Client: The target is cyclopropane-fatty-acyl-phospholipid synthase from Streptomyces laurentii, possibly just one domain of it: MARIEDGKAYGYGKLHAAFRMMEALAVGKGELAEPSPRKATINQPRREVVALLRDTSEYILLAREKGGDRAKAAAQLYAEIAELIAPEPMYAKNPTADEKAAFEQGYEDQMARYRDRWGGLASV

The starting antibody Fv, numbered sequentially along each chain, is: VH: EVQLVESGGGVVQPGRSLRLSCAASGFEPGDIYRHWVRQAPGKGPEWVAVIRSVLGSTHSADSVKGRFTISRDNSFNTLYLQMNSLGPEDTAVYYCAREGNYDDENYSRNALHFWGQGTLVTVSS VL: QSVLTQPPSVSGAPGQRVTISCTGSSSYDLDDDLVHWYQQLPGRAPKLLIFDDDDRPSGVPDRFSGSKSGTSASLAITGLQTEDEAYYYCQSDELLLEELVFGGGTKVTVL

Predicted complex (target, then binder):
């Protein structure tokens, strides 16, 4: 079986989870919208990642103001976001069915890791 | 079901101030973008301002910058527009609007899925 | 700054197809400019009809469709019905948005 984890879309899914986790650290339990607005990132990754990165620059400041474990988690997550951004250009839009599936898998895999690491600090 | 209800419109003289409110029924998720859009009689819509619900950062159109201030009170799901130094050019129906719910089928960041009924502001002598 | 141009009016008989153009420019990235469309019935607020160039929200009939090619977007209404008589507005949506920009609107008249 081809490794779904090696595709660019899988990485975009992980990146989206990281953006959502940063928002969760900033706002705390019970304030984050559900479901996550993943469709925009799946369909328009170049456009949406730029917007979410801009949002994240403000969320990290809010999370850091809370101090303690939230501030520490936010700093670690921000460094991780930088590593999740691929060096090559993202596809502009119109993902294939395989790319959609890879994105969803990357999102779920990464969100599970964040829930395990930081679930007590924010609802995800 | 999301419903947006504007209030605070009326007839005012030039130079006066007015404060508009937009009450949202139901839970408003997270850090959504909320907008004011106006429509002068016989014209198309004109974007006025946006605020992010949680972060509170704002942007406004050049035509109102310095005179209008968008703000919110998330405890009551209420959006405000403070309008100072009103002139005849500000006569319009004012709508609050927001992006769609975060389901996978209907969301786009800057598409205005929900609109209120509007409140009329008339600036005349 | 880009100007969104729409024809002031279009007309068609019931059952016919009408199209509404929305013309502007993206000087650096055609794929990053999205266009949204709104229908406004008399005395009512605008209603989102098409988003992201060609996607329909739930509840919008499939006789409404959007497309975009280059710097021009188009809304098509097939099987024109009397309740389609309304104003239609396009809205541009650029990558790092300073503001939302609406077209001047097109009146659709059903003959």
């Amino acid at each position: 079986m081809a490794r779904i984890e090696d595709g660019k879309a899988y990485g975009y899914g992980k990146l989206h989870a990281a953006f959502r986790m940063m928002e969760a650290l900033a706002v705390g339990k019970g304030e984050l919208a559900e479901p996550s607005p993943r469709k925009a990132t799946i369909n328009q990754p170049r456009r949406e990642v730029v917007a979410l990165l801009r949002d994240t620059s403000e969320y990290i400041l809010l999370a850091r103001e809370k101090g303690g474990d939230r501030a520490k988690a936010a700093a670690q997550l921000y460094a991780e976001i930088a590593e999740l951004i691929a060096p090559e250009p993202m596809y502009a839009k119109n993902p294939t069915a395989d790319e959609k599936a890879a994105f969803e898998q990357g999102y779920e895999d990464q969100m599970a890791r964040y829930r395990d690491r930081w679930g007590g600090l924010a609802s995800v | 079901e999301v419903q947006l209800v504007e209030s605070g419109g009326g007839v005012v003289q030039p130079g006066r101030s007015l404060r508009l409110s937009c009450a949202a029924s139901g839970f408003e998720p997270g850090d959504i973008y909320r907008h004011w859009v106006r429509q002068a009689p016989g014209k198309g819509p004109e974007w006025v301002a946006v605020i992010r619900s949680v972060l509170g950062s704002t942007h406004s159109a050049d035509s109102v910058k310095g005179r209008f201030t968008i703000s919110r009170d998330n405890s009551f799901n209420t959006l405000y527009l403070q309008m100072n130094s009103l002139g005849p050019e500000d006569t319009a129906v004012y709508y609050c609007a927001r992006e769609g719910n975060y389901d996978d089928e209907n969301y786009s960041r800057n598409a205005l899925h929900f609109w209120g009924q509007g409140t009329l502001v008339t600036v005349s002598s | 700054q880009s100007v969104l141009t729409q024809p002031p009016s279009v007309s068609g008989a019931p059952g016919q197809r009408v199209t509404i153009s929305c013309t502007g420019s993206s000087s650096y990235d055609l794929d990053d400019d999205l266009v949204h469309w709104y229908q406004q019935l008399p005395g009512r607020a605008p209603k989102l009809l098409i988003f992201d160039d060609d996607d329909r929200p739930s509840g919008v009939p499939d006789r409404f469709s959007g497309s975009k090619s280059g710097t021009s977007a188009s809304l098509a209404i097939t099987g024109l019905q009397t309740e389609d008589e309304a104003y239609y507005y396009c809205q541009s949506d650029e990558l790092l948005l300073e503001e939302l920009v609406f077209g001047g609107g097109t009146k659709v008249t059903v003959l």

Consultant: Every structure and outcome here comes from computation, with nothing measured in an assay.

Client: True or false: VL E94->W would cost the binder some of its binding.

Consultant: False; predicted binding is about the same. Neither side chain at this CDR-L3 position holds a steady target contact. Elsewhere, VH S57 gains a hydrogen bond to target E58, while VH R109 nears the like-charged target R54. The starting design remains the template.

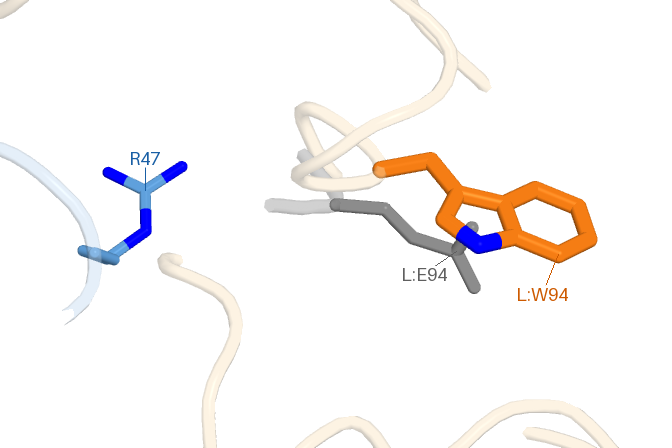
VL E94->W near target R47, with the old side chain gray, the new one orange and the target blue. In every panel, a dashed line is a polar contact in that particular model; only those that persist from model to model count as bonds in the text.

Client: Tell me whether the mutant with VH Y107->D and VL L34->I gains or loses affinity.

Consultant: It loses predicted affinity. VH Y107 in CDR-H3 lies against target P37 and A40, a contact the small, charged aspartate gives up. In CDR-L1, isoleucine keeps the leucine's contact with target R47 but drops Q44. Either loss could matter, and neither mutation is kept.

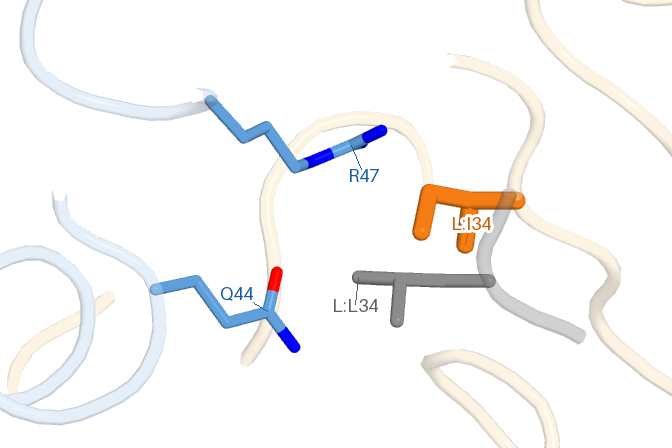
VL L34->I with target Q44 and R47.

Client: Evaluate VH R52->T: better binder, worse binder, or equivalent?

Consultant: A far worse binder, by prediction. This CDR-H2 arginine forms a salt bridge with target D55 and a hydrogen bond to target Y59. With threonine, the complex cannot be placed reliably. A short, neutral side chain probably lacks both the reach and the charge for that job, so arginine stays.

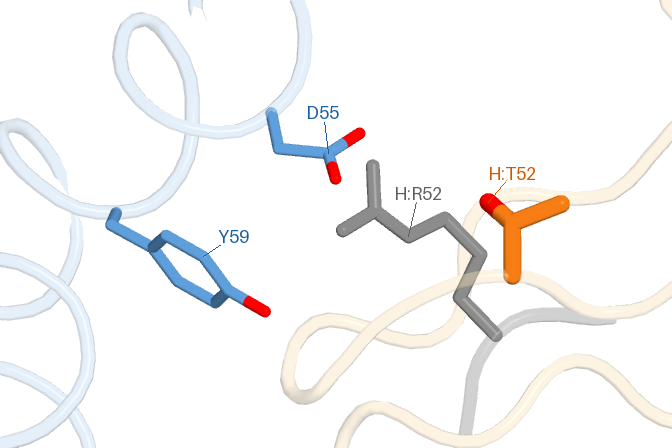
VH R52->T laid onto the template's pose, with target D55 and Y59.

Client: Would you expect VH D31->G with VL L95->W to loosen the binder's hold?

Consultant: Yes, the modelled hold loosens sharply. VH D31 in CDR-H1 rests against target Y59 and hydrogen-bonds to it, while VL L95 in CDR-L3 leans on target R47. The mutant has no dependable binding arrangement. Glycine removes a side chain and tryptophan may crowd its neighbors, but their effects cannot be separated. Both are dropped.

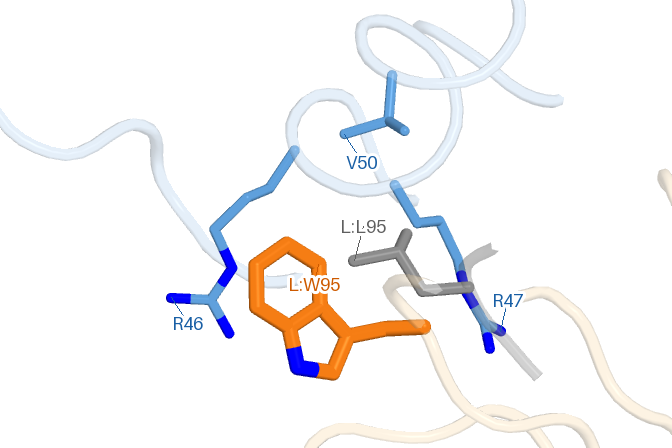
VL L95->W with target R46, R47 and V50.

Client: True or false: VH L55->D would cost some binding.

Consultant: True, much of the predicted binding is lost. The CDR-H2 leucine sits against target E58 and Y59, and with aspartate no convincing complex emerges. The likely trouble is a negative charge placed beside the acidic target E58. The template is unchanged.

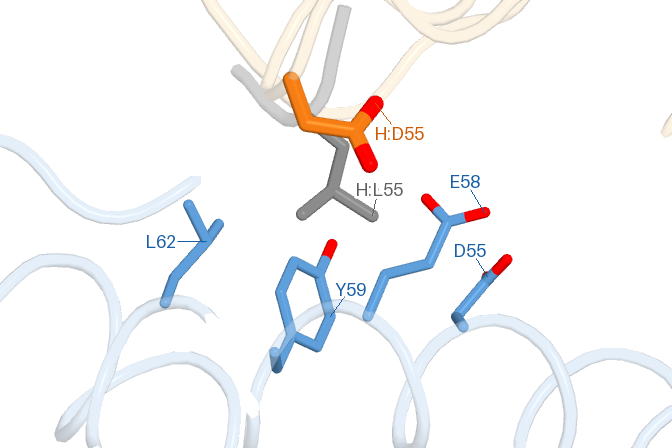
VH L55->D with target D55, E58, Y59 and L62.

Client: Does the VH Y102->I mutant gain or lose affinity?

Consultant: It loses computed affinity. The CDR-H3 tyrosine contacts target P37; isoleucine keeps that contact and adds target A33, so the contacts alone do not explain the loss. A flat aromatic ring may suit the proline better than a branched chain does. Tyrosine stays.

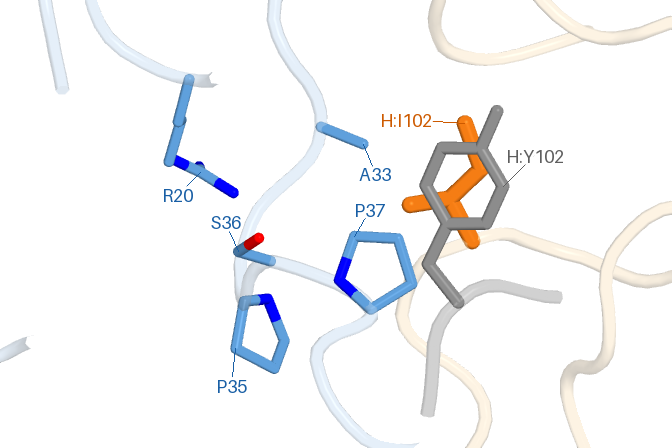
VH Y102->I with target R20, A33, P35, S36 and P37.

Client: How about VH E105->D: better, worse, or equivalent?

Consultant: About equivalent in the predictions. The CDR-H3 glutamate hydrogen-bonds to target K39 through its backbone, whereas aspartate forms a salt bridge with that lysine. The binder also shifts, bringing VH Y102 against target S36 and VL L95 against target V50. These new contacts bring no clear benefit, and the mutation is not kept.

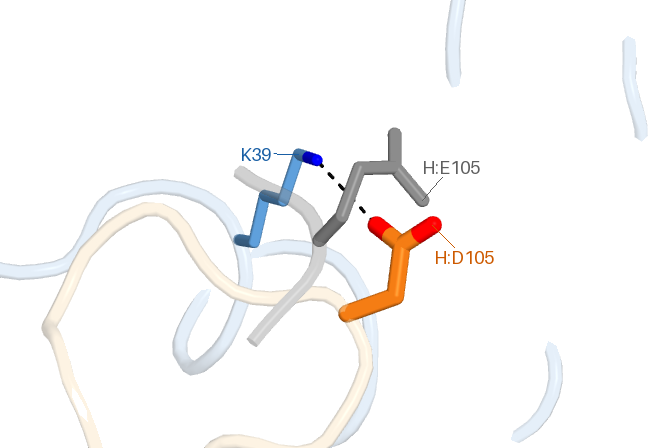
VH E105->D with target K39.

Client: Would VH E105->H with VL D31->Q loosen the hold?

Consultant: No, the expected hold is essentially unchanged. The histidine only grazes target S36 and K39, and in CDR-L1 the glutamine gives up the aspartate's faint contact with target K93. VH Y107 gains contact with target R38, but VH Y102 leaves P37 and VH R109 loses its salt bridge to E48. VH R52 and R109 also approach target arginines. The contacts do not explain why this comes out even. The template stands.

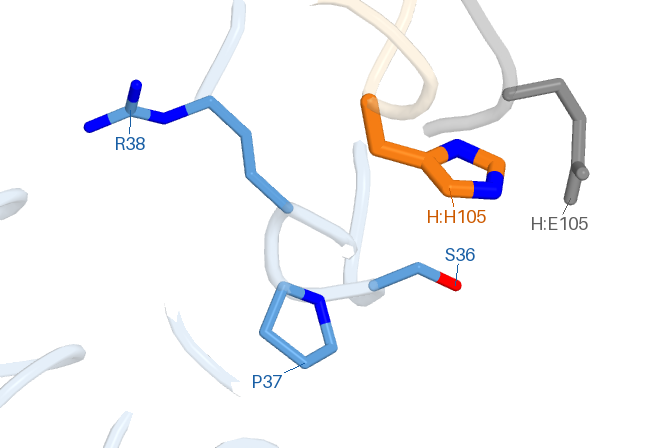
VH E105->H, with the old binder laid onto the new pose, near target S36, P37 and R38.

Client: True or false: VH L55->D with VH R109->W would cost some binding.

Consultant: True, predicted binding falls steeply. Besides replacing the leucine at target E58 and Y59, this removes a CDR-H3 arginine that forms salt bridges with target E48 and D55 and lies against A51. No reliable complex results. VH L55->D does that much alone, so the tryptophan's share is unknown. Neither is kept.

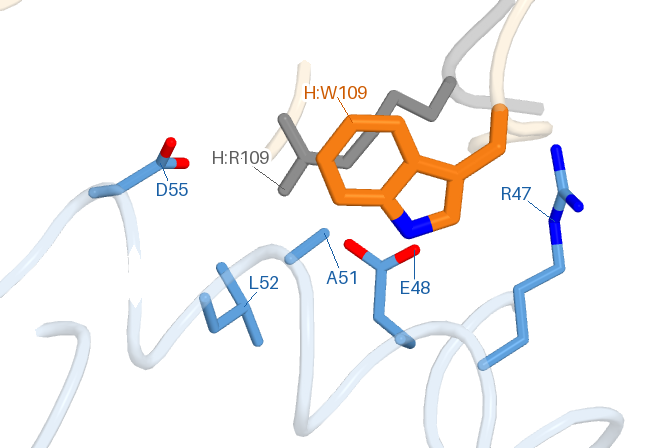
VH R109->W laid onto the template's pose, with target R47, E48, A51, L52 and D55.

Client: Tell me whether VH S53->K with VH L55->T gains or loses affinity.

Consultant: It gains predicted affinity. In CDR-H2, the threonine keeps the leucine's contacts with target E58 and Y59, reaches L62, and adds a hydrogen bond to E58. Its neutral hydroxyl can donate to that carboxylate, which an aspartate would tend to repel. VH position 53 has no steady contact as serine or lysine. Threonine is thus the more visible explanation, though the lysine's charge could help near an acidic surface, and neither is tested alone. This mutant becomes the template.

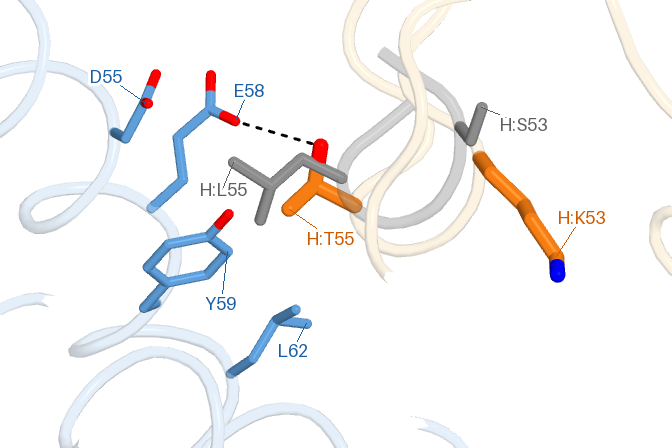
VH L55->T and VH S53->K with target D55, E58, Y59 and L62.

Client: Evaluate VH V54->Y on that template: better, worse, or equivalent?

Consultant: A better binder, as modelled. Both side chains at this CDR-H2 position rest on target V27, and the larger ring may cover that hydrophobic spot more fully. Elsewhere, VH D104 gains contact with target K39, and VL E98 moves away from the like-charged target D55. The gain comes despite lost hydrogen bonds from VH Y33 to target D55 and from the VL L96 backbone to target R54. The tyrosine joins the template.

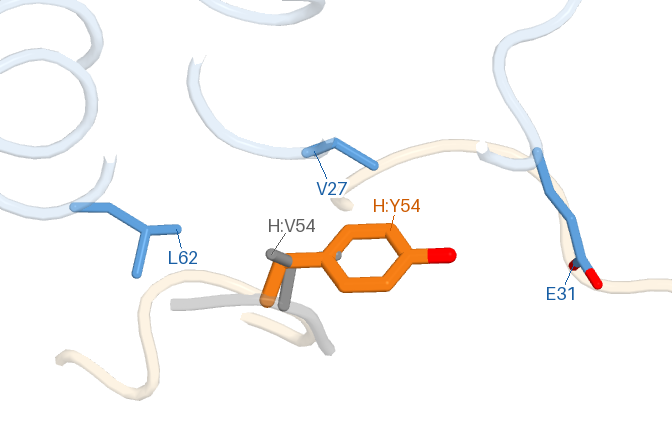
VH V54->Y with target V27, E31 and L62.

Client: Would you expect VH E105->R to loosen the hold?

Consultant: Yes, the predicted hold loosens. In this template the glutamate has no steady target contact, nor does the arginine, and the VH D31 backbone even gains a hydrogen bond to target E23. The contacts do not account for the loss. One possibility is that a full positive charge is unwelcome in a loop that passes target R38 and K39. Glutamate stays.

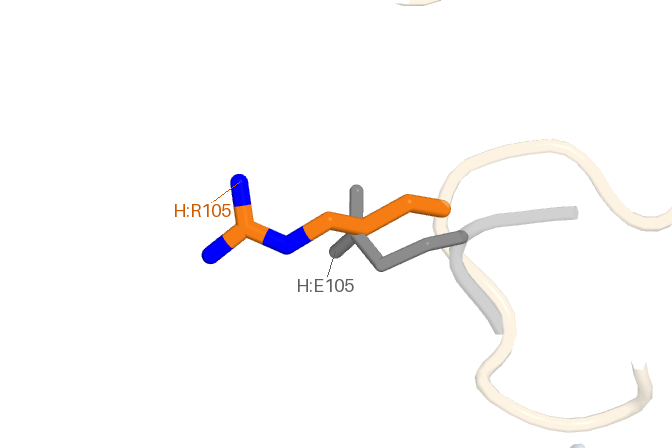
VH E105->R, with no target residue close enough to be drawn.

Client: True or false: VH D103->W would cost some binding.

Consultant: True, computed binding drops. The CDR-H3 aspartate only brushes target P37, while tryptophan settles against target P35. However, neighboring VH D104 loses its hydrogen bonds to the backbone of target R38 and K39, and VH G30 changes how it bonds to target E31. The bulky ring may disturb the loop at a cost greater than its own contact repays. It is not kept.

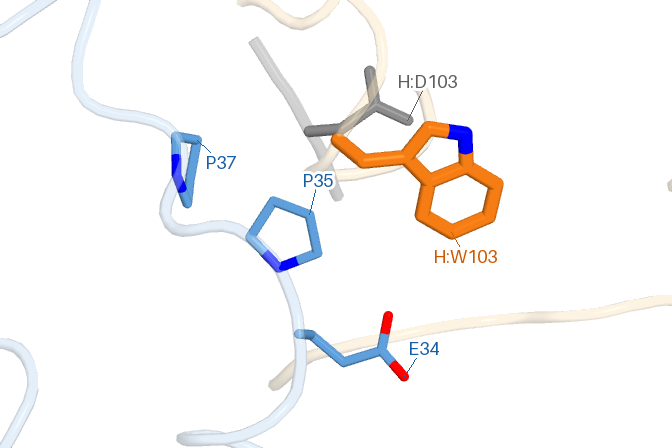
VH D103->W with target E34, P35 and P37.

Client: Does VL L96->Y gain or lose affinity?

Consultant: Neither; predicted affinity is about level. The CDR-L3 leucine makes only glancing contact with target R54, whereas tyrosine lies against target V50. The VL D31 backbone also gains a hydrogen bond to target K93. There appears to be room for a ring here but little reward, so the template keeps leucine.

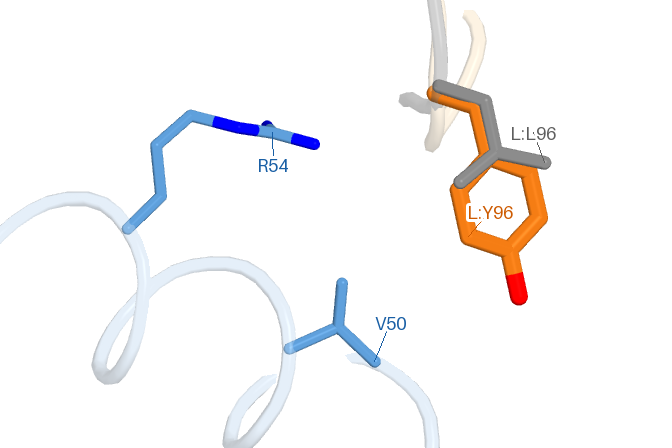
VL L96->Y with target V50 and R54.

Client: Evaluate VH R109->K: better, worse, or equivalent?

Consultant: Far worse, in the prediction. The arginine spans target E48 and D55 while resting on A51, and the lysine mutant finds no trustworthy position on the target. Since the charge is preserved, shape probably matters: arginine's longer side chain and broad guanidinium group can engage separate carboxylates more readily than lysine's amine. Arginine stays.

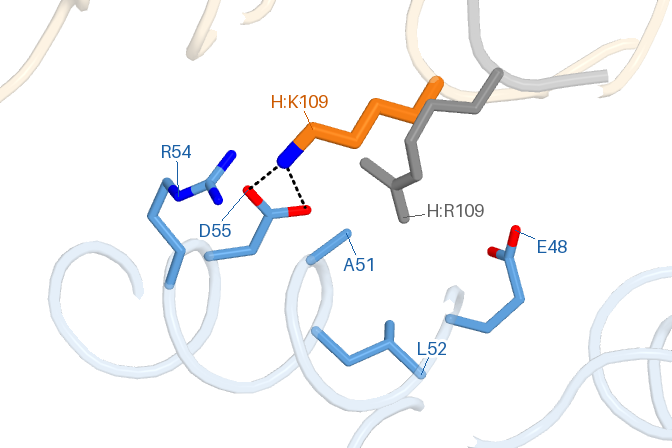
VH R109->K with target E48, A51, L52, R54 and D55.

Client: Would VH E28->F loosen the hold?

Consultant: No, the modelled hold is much the same. This CDR-H1 position has no steady target contact with either side chain, which probably explains its tolerance. Elsewhere, VH R52 presses closer to target D55, while VL E98 nears the like-charged target E58. The mutation is not kept.

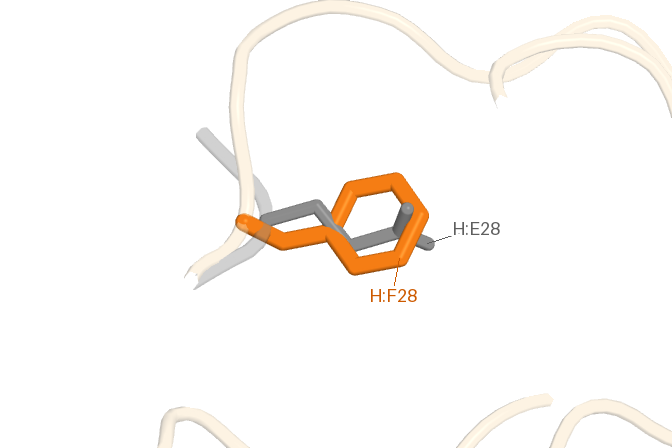
VH E28->F, with no target residue close enough to be drawn.

Client: Which design is best overall?

Consultant: The one carrying VH S53->K, V54->Y and L55->T, all in CDR-H2. It is predicted to bind far better than the start, with moderate confidence in its interface. Its sequence is: VH: EVQLVESGGGVVQPGRSLRLSCAASGFEPGDIYRHWVRQAPGKGPEWVAVIRKYTGSTHSADSVKGRFTISRDNSFNTLYLQMNSLGPEDTAVYYCAREGNYDDENYSRNALHFWGQGTLVTVSS VL: QSVLTQPPSVSGAPGQRVTISCTGSSSYDLDDDLVHWYQQLPGRAPKLLIFDDDDRPSGVPDRFSGSKSGTSASLAITGLQTEDEAYYYCQSDELLLEELVFGGGTKVTVL

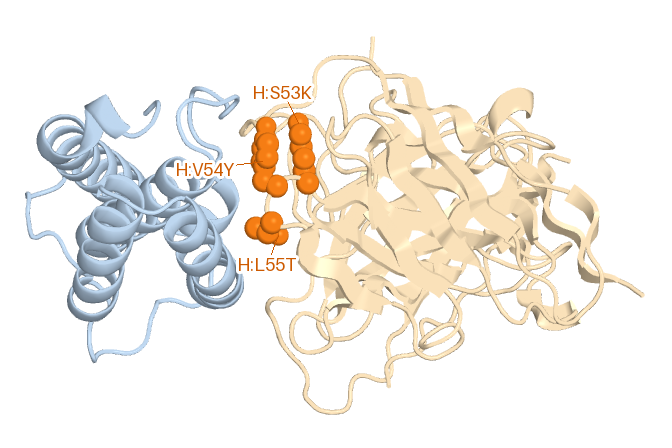
The whole final complex, with the target pale blue, the binder pale orange and the side chains that differ from the start as orange spheres.

Client: What does this target want from a binder?

Consultant: The predictions favor arginines facing the acidic side of a target helix: VH R52 at D55 and Y59, and VH R109 between E48 and D55. Nearby, they favor tyrosine at VH 54 over target V27, and threonine at VH 55 bonding to target E58, the latter seen only together with VH K53. VH D31 also engages target Y59.

Along the target loop from P37 to K39, they favor tyrosine at VH 102 and an intact VH D104 bonding to the backbone. VH Y107 adds contact with target P37. On the light chain, VL D33 and D93 pair with target R47, flanked by VL L34 and L95, while VL E98 pairs with target R54 and VL D55 with target K39. None of these light-chain contacts is tested alone.

The predictions argue against shortening either key arginine, even to lysine at VH 109, and against an acid at VH 55, tryptophan at VH 103 or arginine at VH 105. Aromatic rings at VH 28, VL 94 and VL 96 are tolerated but add no clear predicted affinity.